Student: Which surface does this minibinder cover on the target, a bacterial uracil-DNA glycosylase?

Target: MLSIAPRKNVRTSGSSDTSRPSTAPLTLGPEWTSLLSSEFEKPYFLALQEKVERAYRAGTALPNRADLARAFMIAPADVRVVILGQDPYHTPGVADGLAFSARAGARVPPSLANIFKELRREGFATANDPDLTRFAEQGVLLLNASLSVESGLANSHAEYGWHQFTDAVIKGVSDAAEHVVFLLWGSYARKKAHLIDSTKHLILESAHPSPLSAHRGFFGNNHFARANEYLVAHGRGAIDWR

Starting binder: MKKYTKEELREFLEDFFEKYDKIIDQYVDFYGIENTPETARRLAKQAYRLEIGSTDDSDYDWDLVDEVLGL

Predicted structure:
């Protein structure tokens, strides 16, 4: 293996480690790392890592680096509901690593305001707090298709390879969990239905909650009540949508 | 075909602009943008892209947008 010269007193800080490849900048727990292990050595993922790391070094990537993997706070098998977003809010101080969610103290973004309006129409006394950590902690995977964005430039990291990675996340949840509800809002998200095993899970589709489209079928979709009905029927427990 | 006919696009735009006052209120309120004809054109195009689920908007007709807006 090593020639005689490199072993002599030539030590570098952080000696060669034959453990798993780094997932940086994503900090993932062991269950997600295991589930997604086939992705981390693929050329697209290595390129994705390089591009995202460069954006964070430049100081212009959002959300904060510490928040990049917040959607993954619950193990894959414990996911009860999946909600797909596009990319993080590109205004500094807003994105918190969860789709549709905004940092505590931020104003409620327009799509989230419409989500809250539908929740209240369905009879849930949901708080007007834009921080959706309270949903994520209960097993709601709030997953953006692109996990990072350039400050001020919507959808600017879409070509970095995020969509291939987050497609693997969606399929991984479908494979690893039972009786999950997938909420697919808008035509883009609805194209992801083919990744989901509909014999194991419930897929609910509607228009996107954006003000630009919510009137075309997001309002009145009854998705949050239907999700709870399904989860309760299969012993997964209801989500407290307050 | 997945793309809208001119008649379908007109109906989409008429529905969008019928609802536009509520739509723009949320945008002015949150983003602080100015409600101008150019904003209306931009948001209509964004709404169309969202409706079809694609950035391929080659069937989008700016003359029709201006007609529906009364410009």
């Amino acid at each position: 293996m090593l020639s005689i010269a490199p072993r002599k007193n030539v030590r570098t800080s952080g000696s060669s480690d034959t453990s798993r490849p780094s997932t940086a900048p994503l900090t993932l727990g062991p269950e997600w790392t295991s589930l997604l292990s086939s992705e981390f050595e693929k050329p697209y993922f290595l390129a994705l890592q390089e591009k995202v790391e460069r954006a964070y070094r430049a100081g212009t990537a959002l959300p904060n680096r510490a928040d990049l993997a917040r959607a993954f706070m619950i193990a894959p098998a414990d996911v009860r509901v999946v909600i797909l977003g596009q990319d993080p809010y590109h205004t500094p101080g807003v994105a918190d690593g969860l789709a549709f969610s905004a940092r505590a103290g931020a104003r409620v973004p327009p799509s989230l305001a419409n989500i809250f309006k539908e929740l209240r129409r369905e009879g849930f006394a949901t708080a007007n707090d834009p921080d959706l950590t309270r949903f994520a902690e209960q097993g709601v995977l709030l997953l953006n298709a692109s996990l990072s964005v350039e400050s001020g430039l919507a959808n600017s990291h879409a070509e970095y390879g995020w969509h291939q990675f987050t497609d693997a996340v969606i399929k991984g949840v479908s494979d690893a969990a039972e009786h999950v509800v997938f909420l697919l809002w808008g035509s883009y998200a609805r194209k992801k239905a083919h990744l989901i095993d509909s014999t194991k899970h419930l897929i609910l589709e509607s228009a996107h909650p954006s003000p630009l489209s919510a009137h075309r079928g997001f309002f009145g979709n009854n998705h949050f009540a239907r999700a709870n009905e399904y989860l309760v029927a299969h012993g997964r427990g209801a989500i407290d949508w307050r | 075909m997945k793309k809208y006919t001119k008649e379908e696009l007109r109906e989409f735009l008429e529905d969008f602009f019928e609802k536009y006052d509520k739509i723009i209120d949320q945008y002015v309120d949150f983003y602080g943008i100015e409600n101008t004809p150019e904003t209306a054109r931009r948001l209509a195009k964004q709404a169309y892209r969202l409706e079809i689920g694609s950035t391929d908007d080659s069937d989008y007709d700016w003359d029709l947008v201006d007609e529906v807006l009364g410009l």

Tutor: Mainly the target's H208–R216 loop and R107–P110 stretch, along with S187 and K191. Residues numbered up to 71 are the binder's; higher numbers are the target's. All structures and binding outcomes here are computed predictions, not measurements.

Student: What comes of D15→S with L50→F?

Tutor: Predicted binding is weaker than the start's. In helix 1, D15 hydrogen-bonds to H215 and forms a salt bridge with R216; short, neutral serine does neither. In helix 2, F50 keeps H208 but trades S213 for S210 and L212. The lost charge pair is a plausible cause.

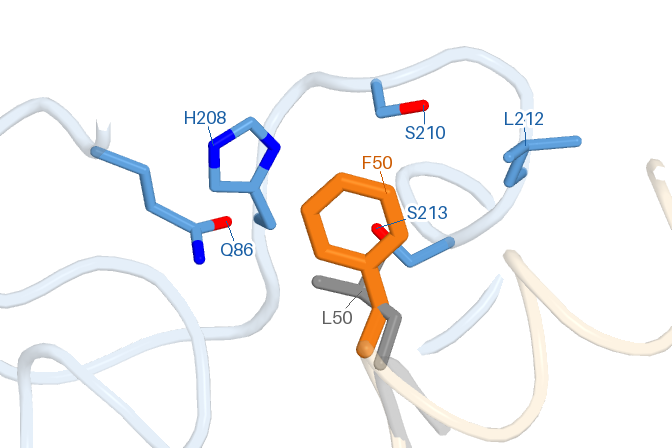
L50→F near target H208, S210, L212 and S213, with the old side chain gray, the new one orange and target residues blue. Here and below, any dashes link polar atoms that lie close in one sampled model; a bond that most other predictions lack is treated as absent in the text.

Student: And F12→Q with D15→N?

Tutor: A large predicted loss, with no reliable placement of the binder. Both originals reach R216 from helix 1, F12 by packing and D15 by charge. Neutral amides probably replace neither role well.

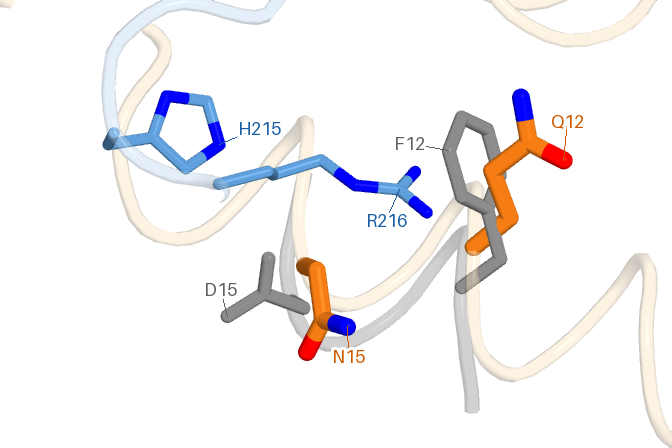
F12→Q and D15→N beside target H215 and R216.

Student: How about F12→E with L43→V?

Tutor: Predicted affinity decreases sharply, and the binding position is uncertain. Glutamate might pair with R216, but it removes the ring resting there. Valine shortens a helix 2 residue that only grazes L212. Either could be responsible.

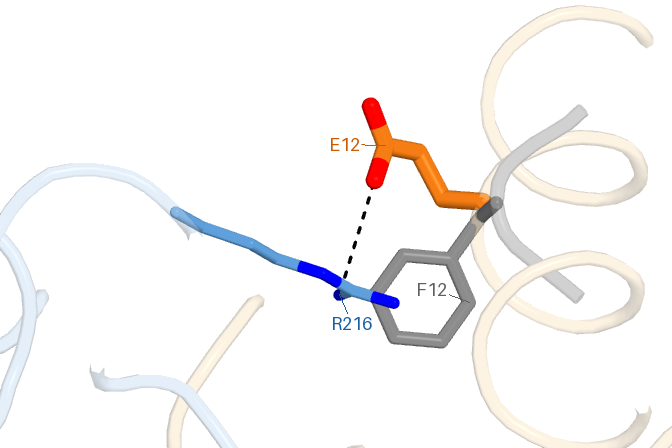
F12→E beside target R216.

Student: What about D29→E and L50→D?

Tutor: Predicted binding is about unchanged. Position 29, in helix 1, hydrogen-bonds to R107 through the backbone, which survives the swap. D50 gives up packing on H208 and S213, while Q46 gains contact with L212, perhaps compensating. The start remains the incumbent.

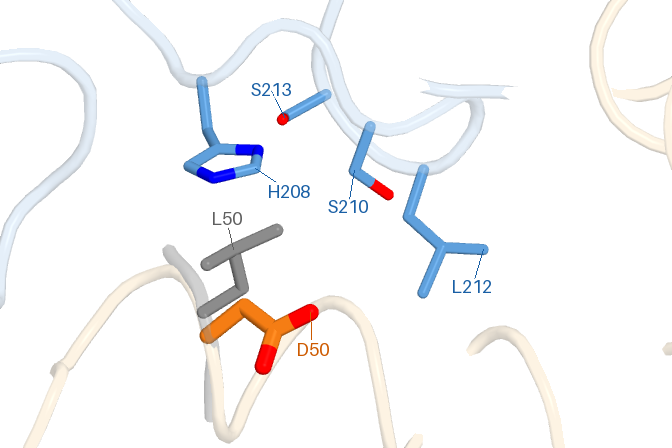
L50→D near target H208, S210, L212 and S213.

Student: Suppose the candidate combines F12→L, F30→Y and Q46→E?

Tutor: That is a predicted gain, and it becomes the incumbent. L12 still packs against R216. Y30, in helix 1, still covers R107 through P110, though without the backbone hydrogen bond. E46 in helix 2 only brushes L212, and packing on L212 passes from F16 to L50. No single edit can be credited.

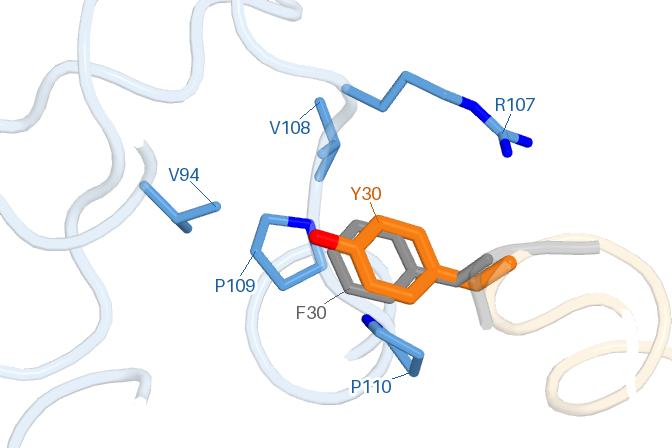
F30→Y beside target V94 and R107 through P110.

Student: From there, M1→P with L43→F?

Tutor: This is expected to be a much weaker binder, with no dependable pose. In the incumbent, M1 at the chain's tip lies against K191, and L43 against L212. Proline lacks methionine's reach, and phenylalanine may be too bulky.

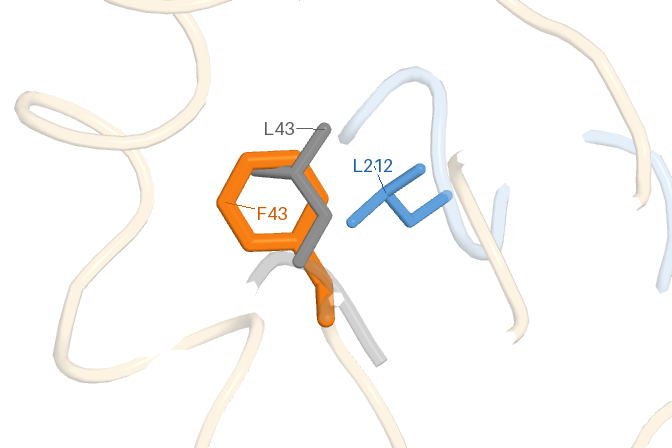
L43→F beside target L212.

Student: And L43→F paired with L12→T?

Tutor: Predicted affinity falls steeply. F43 still meets L212, but the smaller threonine hardly reaches R216. D15 loses its hydrogen bond to H215, although Y30 regains one to R107. Looser packing around R216 may matter, but both L43→F candidates lose, so the ring is also suspect.

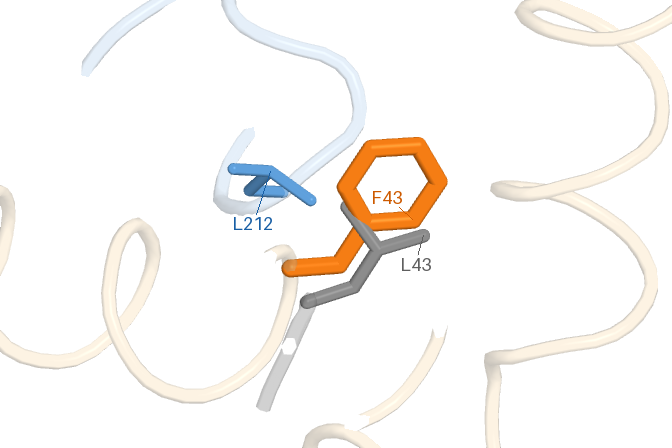
L43→F and target L212.

Student: What happens with M1→I and D15→K?

Tutor: Predicted binding is far weaker. The binder sits differently, and neither new residue keeps a stable target contact. The packing on K191 goes, as do D15's bonds to H215 and R216. Lysine plausibly repels the arginine that aspartate attracts.

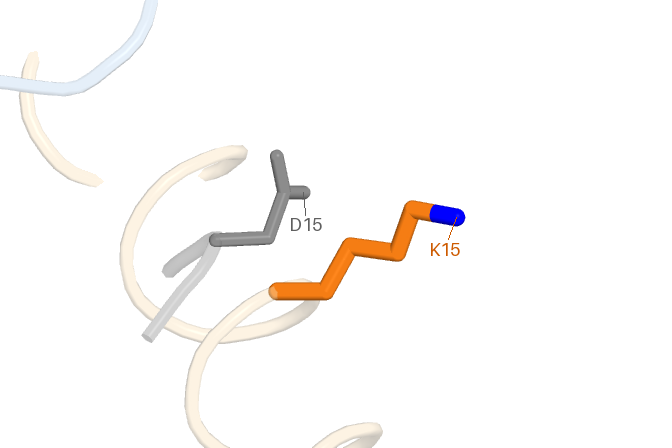
D15→K, with the old binder laid onto the new pose and no target residue close enough to draw.

Student: How do F16→M and I52→T fare?

Tutor: They bring a large predicted loss, and the pose is unresolved. F16 in helix 1 only skims L212, and I52 in helix 2 bonds to K191 through the backbone. Those contacts explain little; the two hydrophobic side chains may support the binder's own fold.

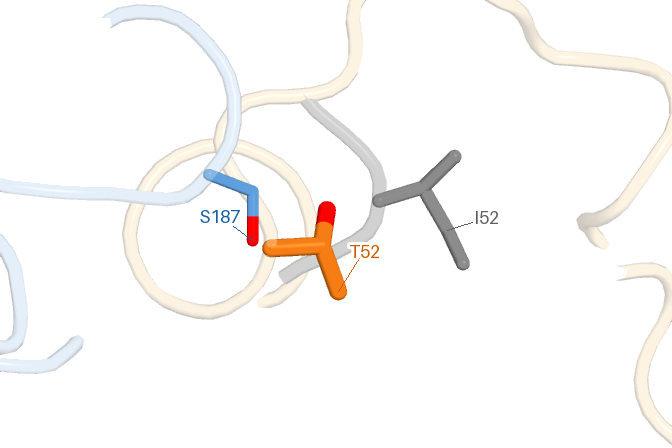
I52→T near target S187, with the variant laid onto the earlier design's pose.

Student: What of F16→Y, Q26→R and A47→E?

Tutor: Predicted affinity drops heavily, with no trustworthy placement. Q26 in helix 1 rests on P211, while F16 and helix 2's A47 lie at the fringe of L212. Adding a hydroxyl and two charges around this nonpolar patch may be costly.

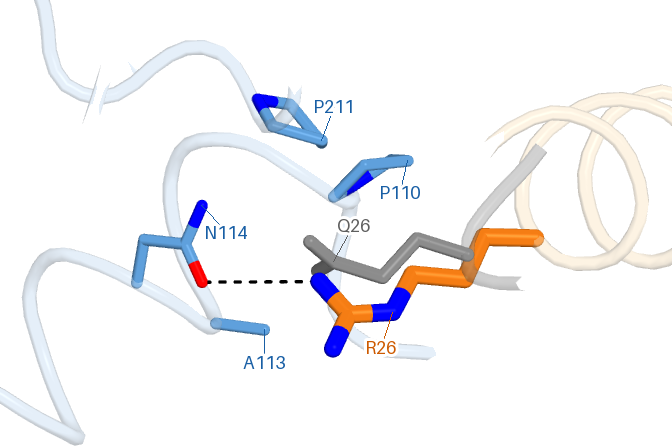
Q26→R near target P110, A113, N114 and P211.

Student: Then Q26→E, Y30→E and I52→T?

Tutor: Predicted binding is much weaker, and no clear pose emerges. Glutamate removes the broad ring lying across R107 through P110, a likely cost. However, Q26's contact with P211 is also at stake, and I52→T has already appeared in a large loss.

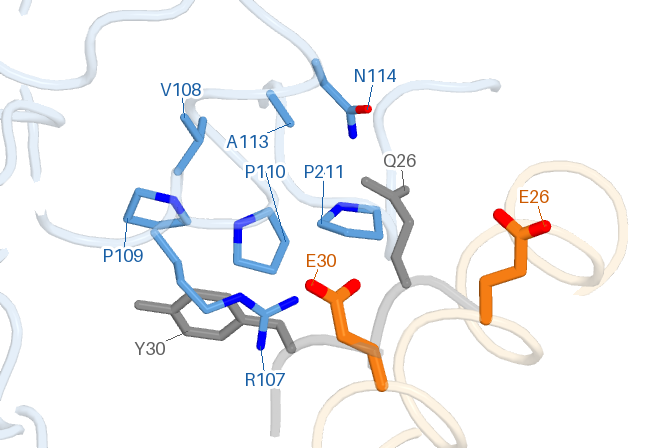
Y30→E and Q26→E near target R107 through P110, N114 and P211, with the variant laid onto the earlier design's pose.

Student: And Q26→E with D15→E?

Tutor: Predicted affinity stays about level, so the incumbent stands. E15 keeps the R216 salt bridge and packs on H215 instead of hydrogen-bonding. E26 only grazes P110 and P211, while I23 loses L212 and Y30 loses V108. Q26→E is tolerated here, which suggests the previous loss owes more to its partners.

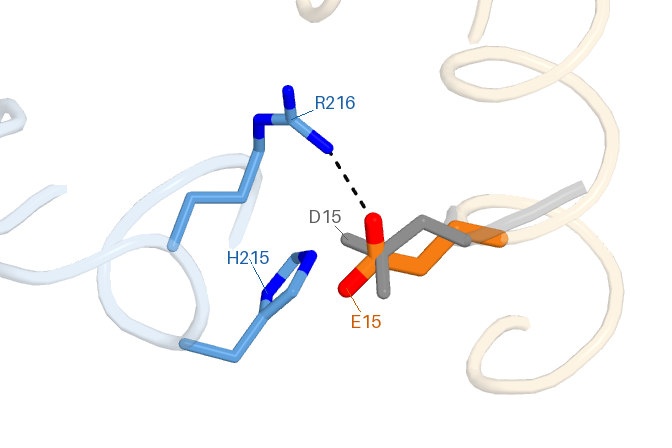
D15→E beside target H215 and R216.

Student: What do D15→S, Q26→L and Y31→L give?

Tutor: A large predicted loss, without a credible pose. Serine again removes the charge facing R216. The leucines replace two helix 1 residues, Q26 on P211 and Y31 at the edge of P110, and may add to the cost.

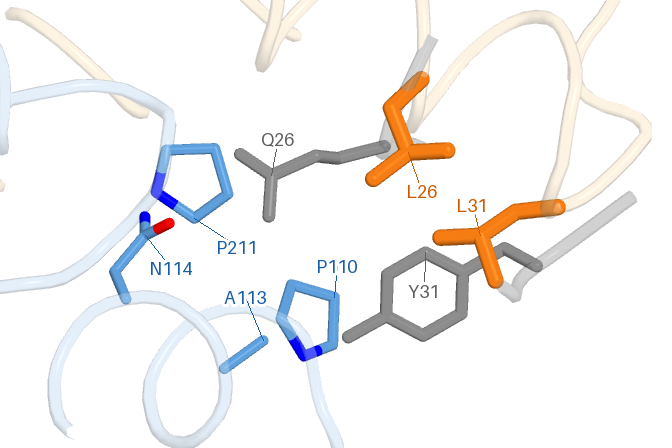
Q26→L and Y31→L near target P110, A113, N114 and P211, with the variant laid onto the earlier design's pose.

Student: How about Y4→L with K19→F?

Tutor: This candidate is expected to be a stronger binder, and becomes the incumbent. Position 4, in the opening loop, has no lasting target contact either way. Position 19 in helix 1 packs on H215 before and after. A ring may suit histidine better than a flexible, charged lysine does, though Y4→L could help indirectly.

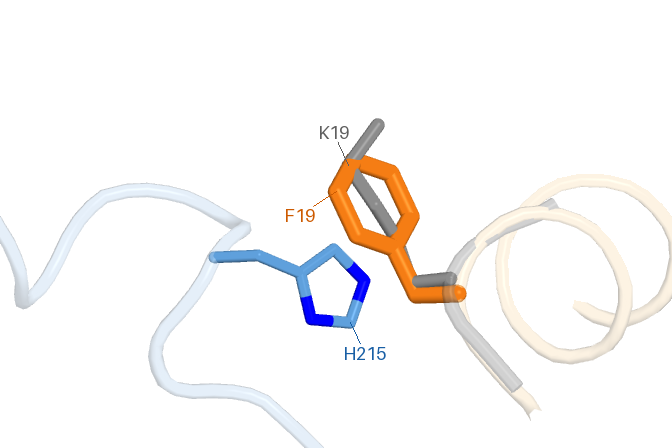
K19→F beside target H215.

Student: And D15→E with D57→E?

Tutor: Predicted affinity increases, and both edits are kept. E15 preserves the R216 salt bridge and trades the H215 hydrogen bond for packing. Loop position 57 makes no steady target contact as either acid. I23 picks up P211, and L50 moves from L212 to H208. Since D15→E earlier belongs to an even result, its own share is unclear.

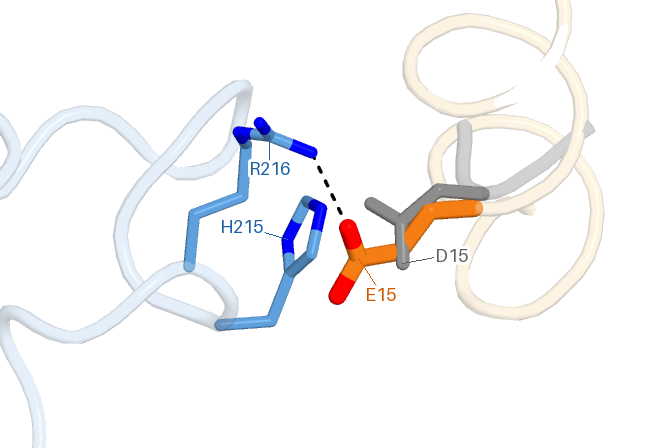
D15→E with target H215 and R216.

Student: Which design is best overall?

Tutor: That last candidate, carrying Y4→L, F12→L, D15→E, K19→F, F30→Y, Q46→E and D57→E. Its predicted binding is far stronger than the start's, and its interface is confidently modelled.

Final binder: MKKLTKEELRELLEEFFEFYDKIIDQYVDYYGIENTPETARRLAKEAYRLEIGSTDESDYDWDLVDEVLGL

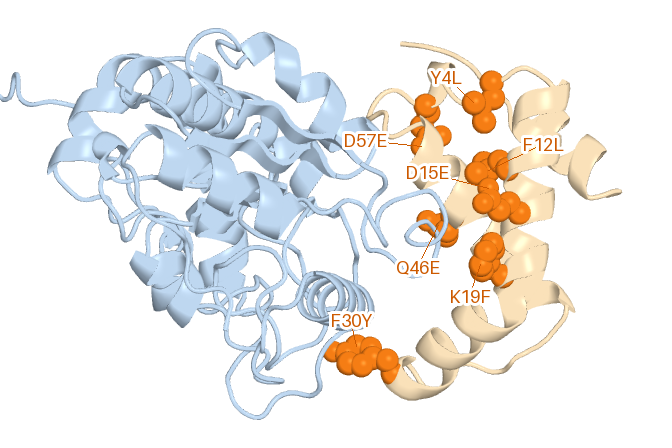
The whole final complex, with the target pale blue, the binder pale orange and side chains that differ from the start as orange spheres.

Student: So what does this target want?

Tutor: The predictions favor acids at binder positions 15 and 51 pairing with R216, and a sizeable hydrophobic residue at 12 against that same arginine. They favor aromatic rings at 19 on H215 and at 30 across R107 through P110, with I23 and Y27 covering P211 and L212. Q26 hydrogen-bonds to N114, D29 pairs with R107, and backbone bonds from positions 51 to 53 hold S187 and K191.

They disfavor losing the acid at 15, polar residues at 12, glutamate at 30, threonine at 52, and replacing F16 or L43. Each of those edits comes with others, so these warnings are inferences.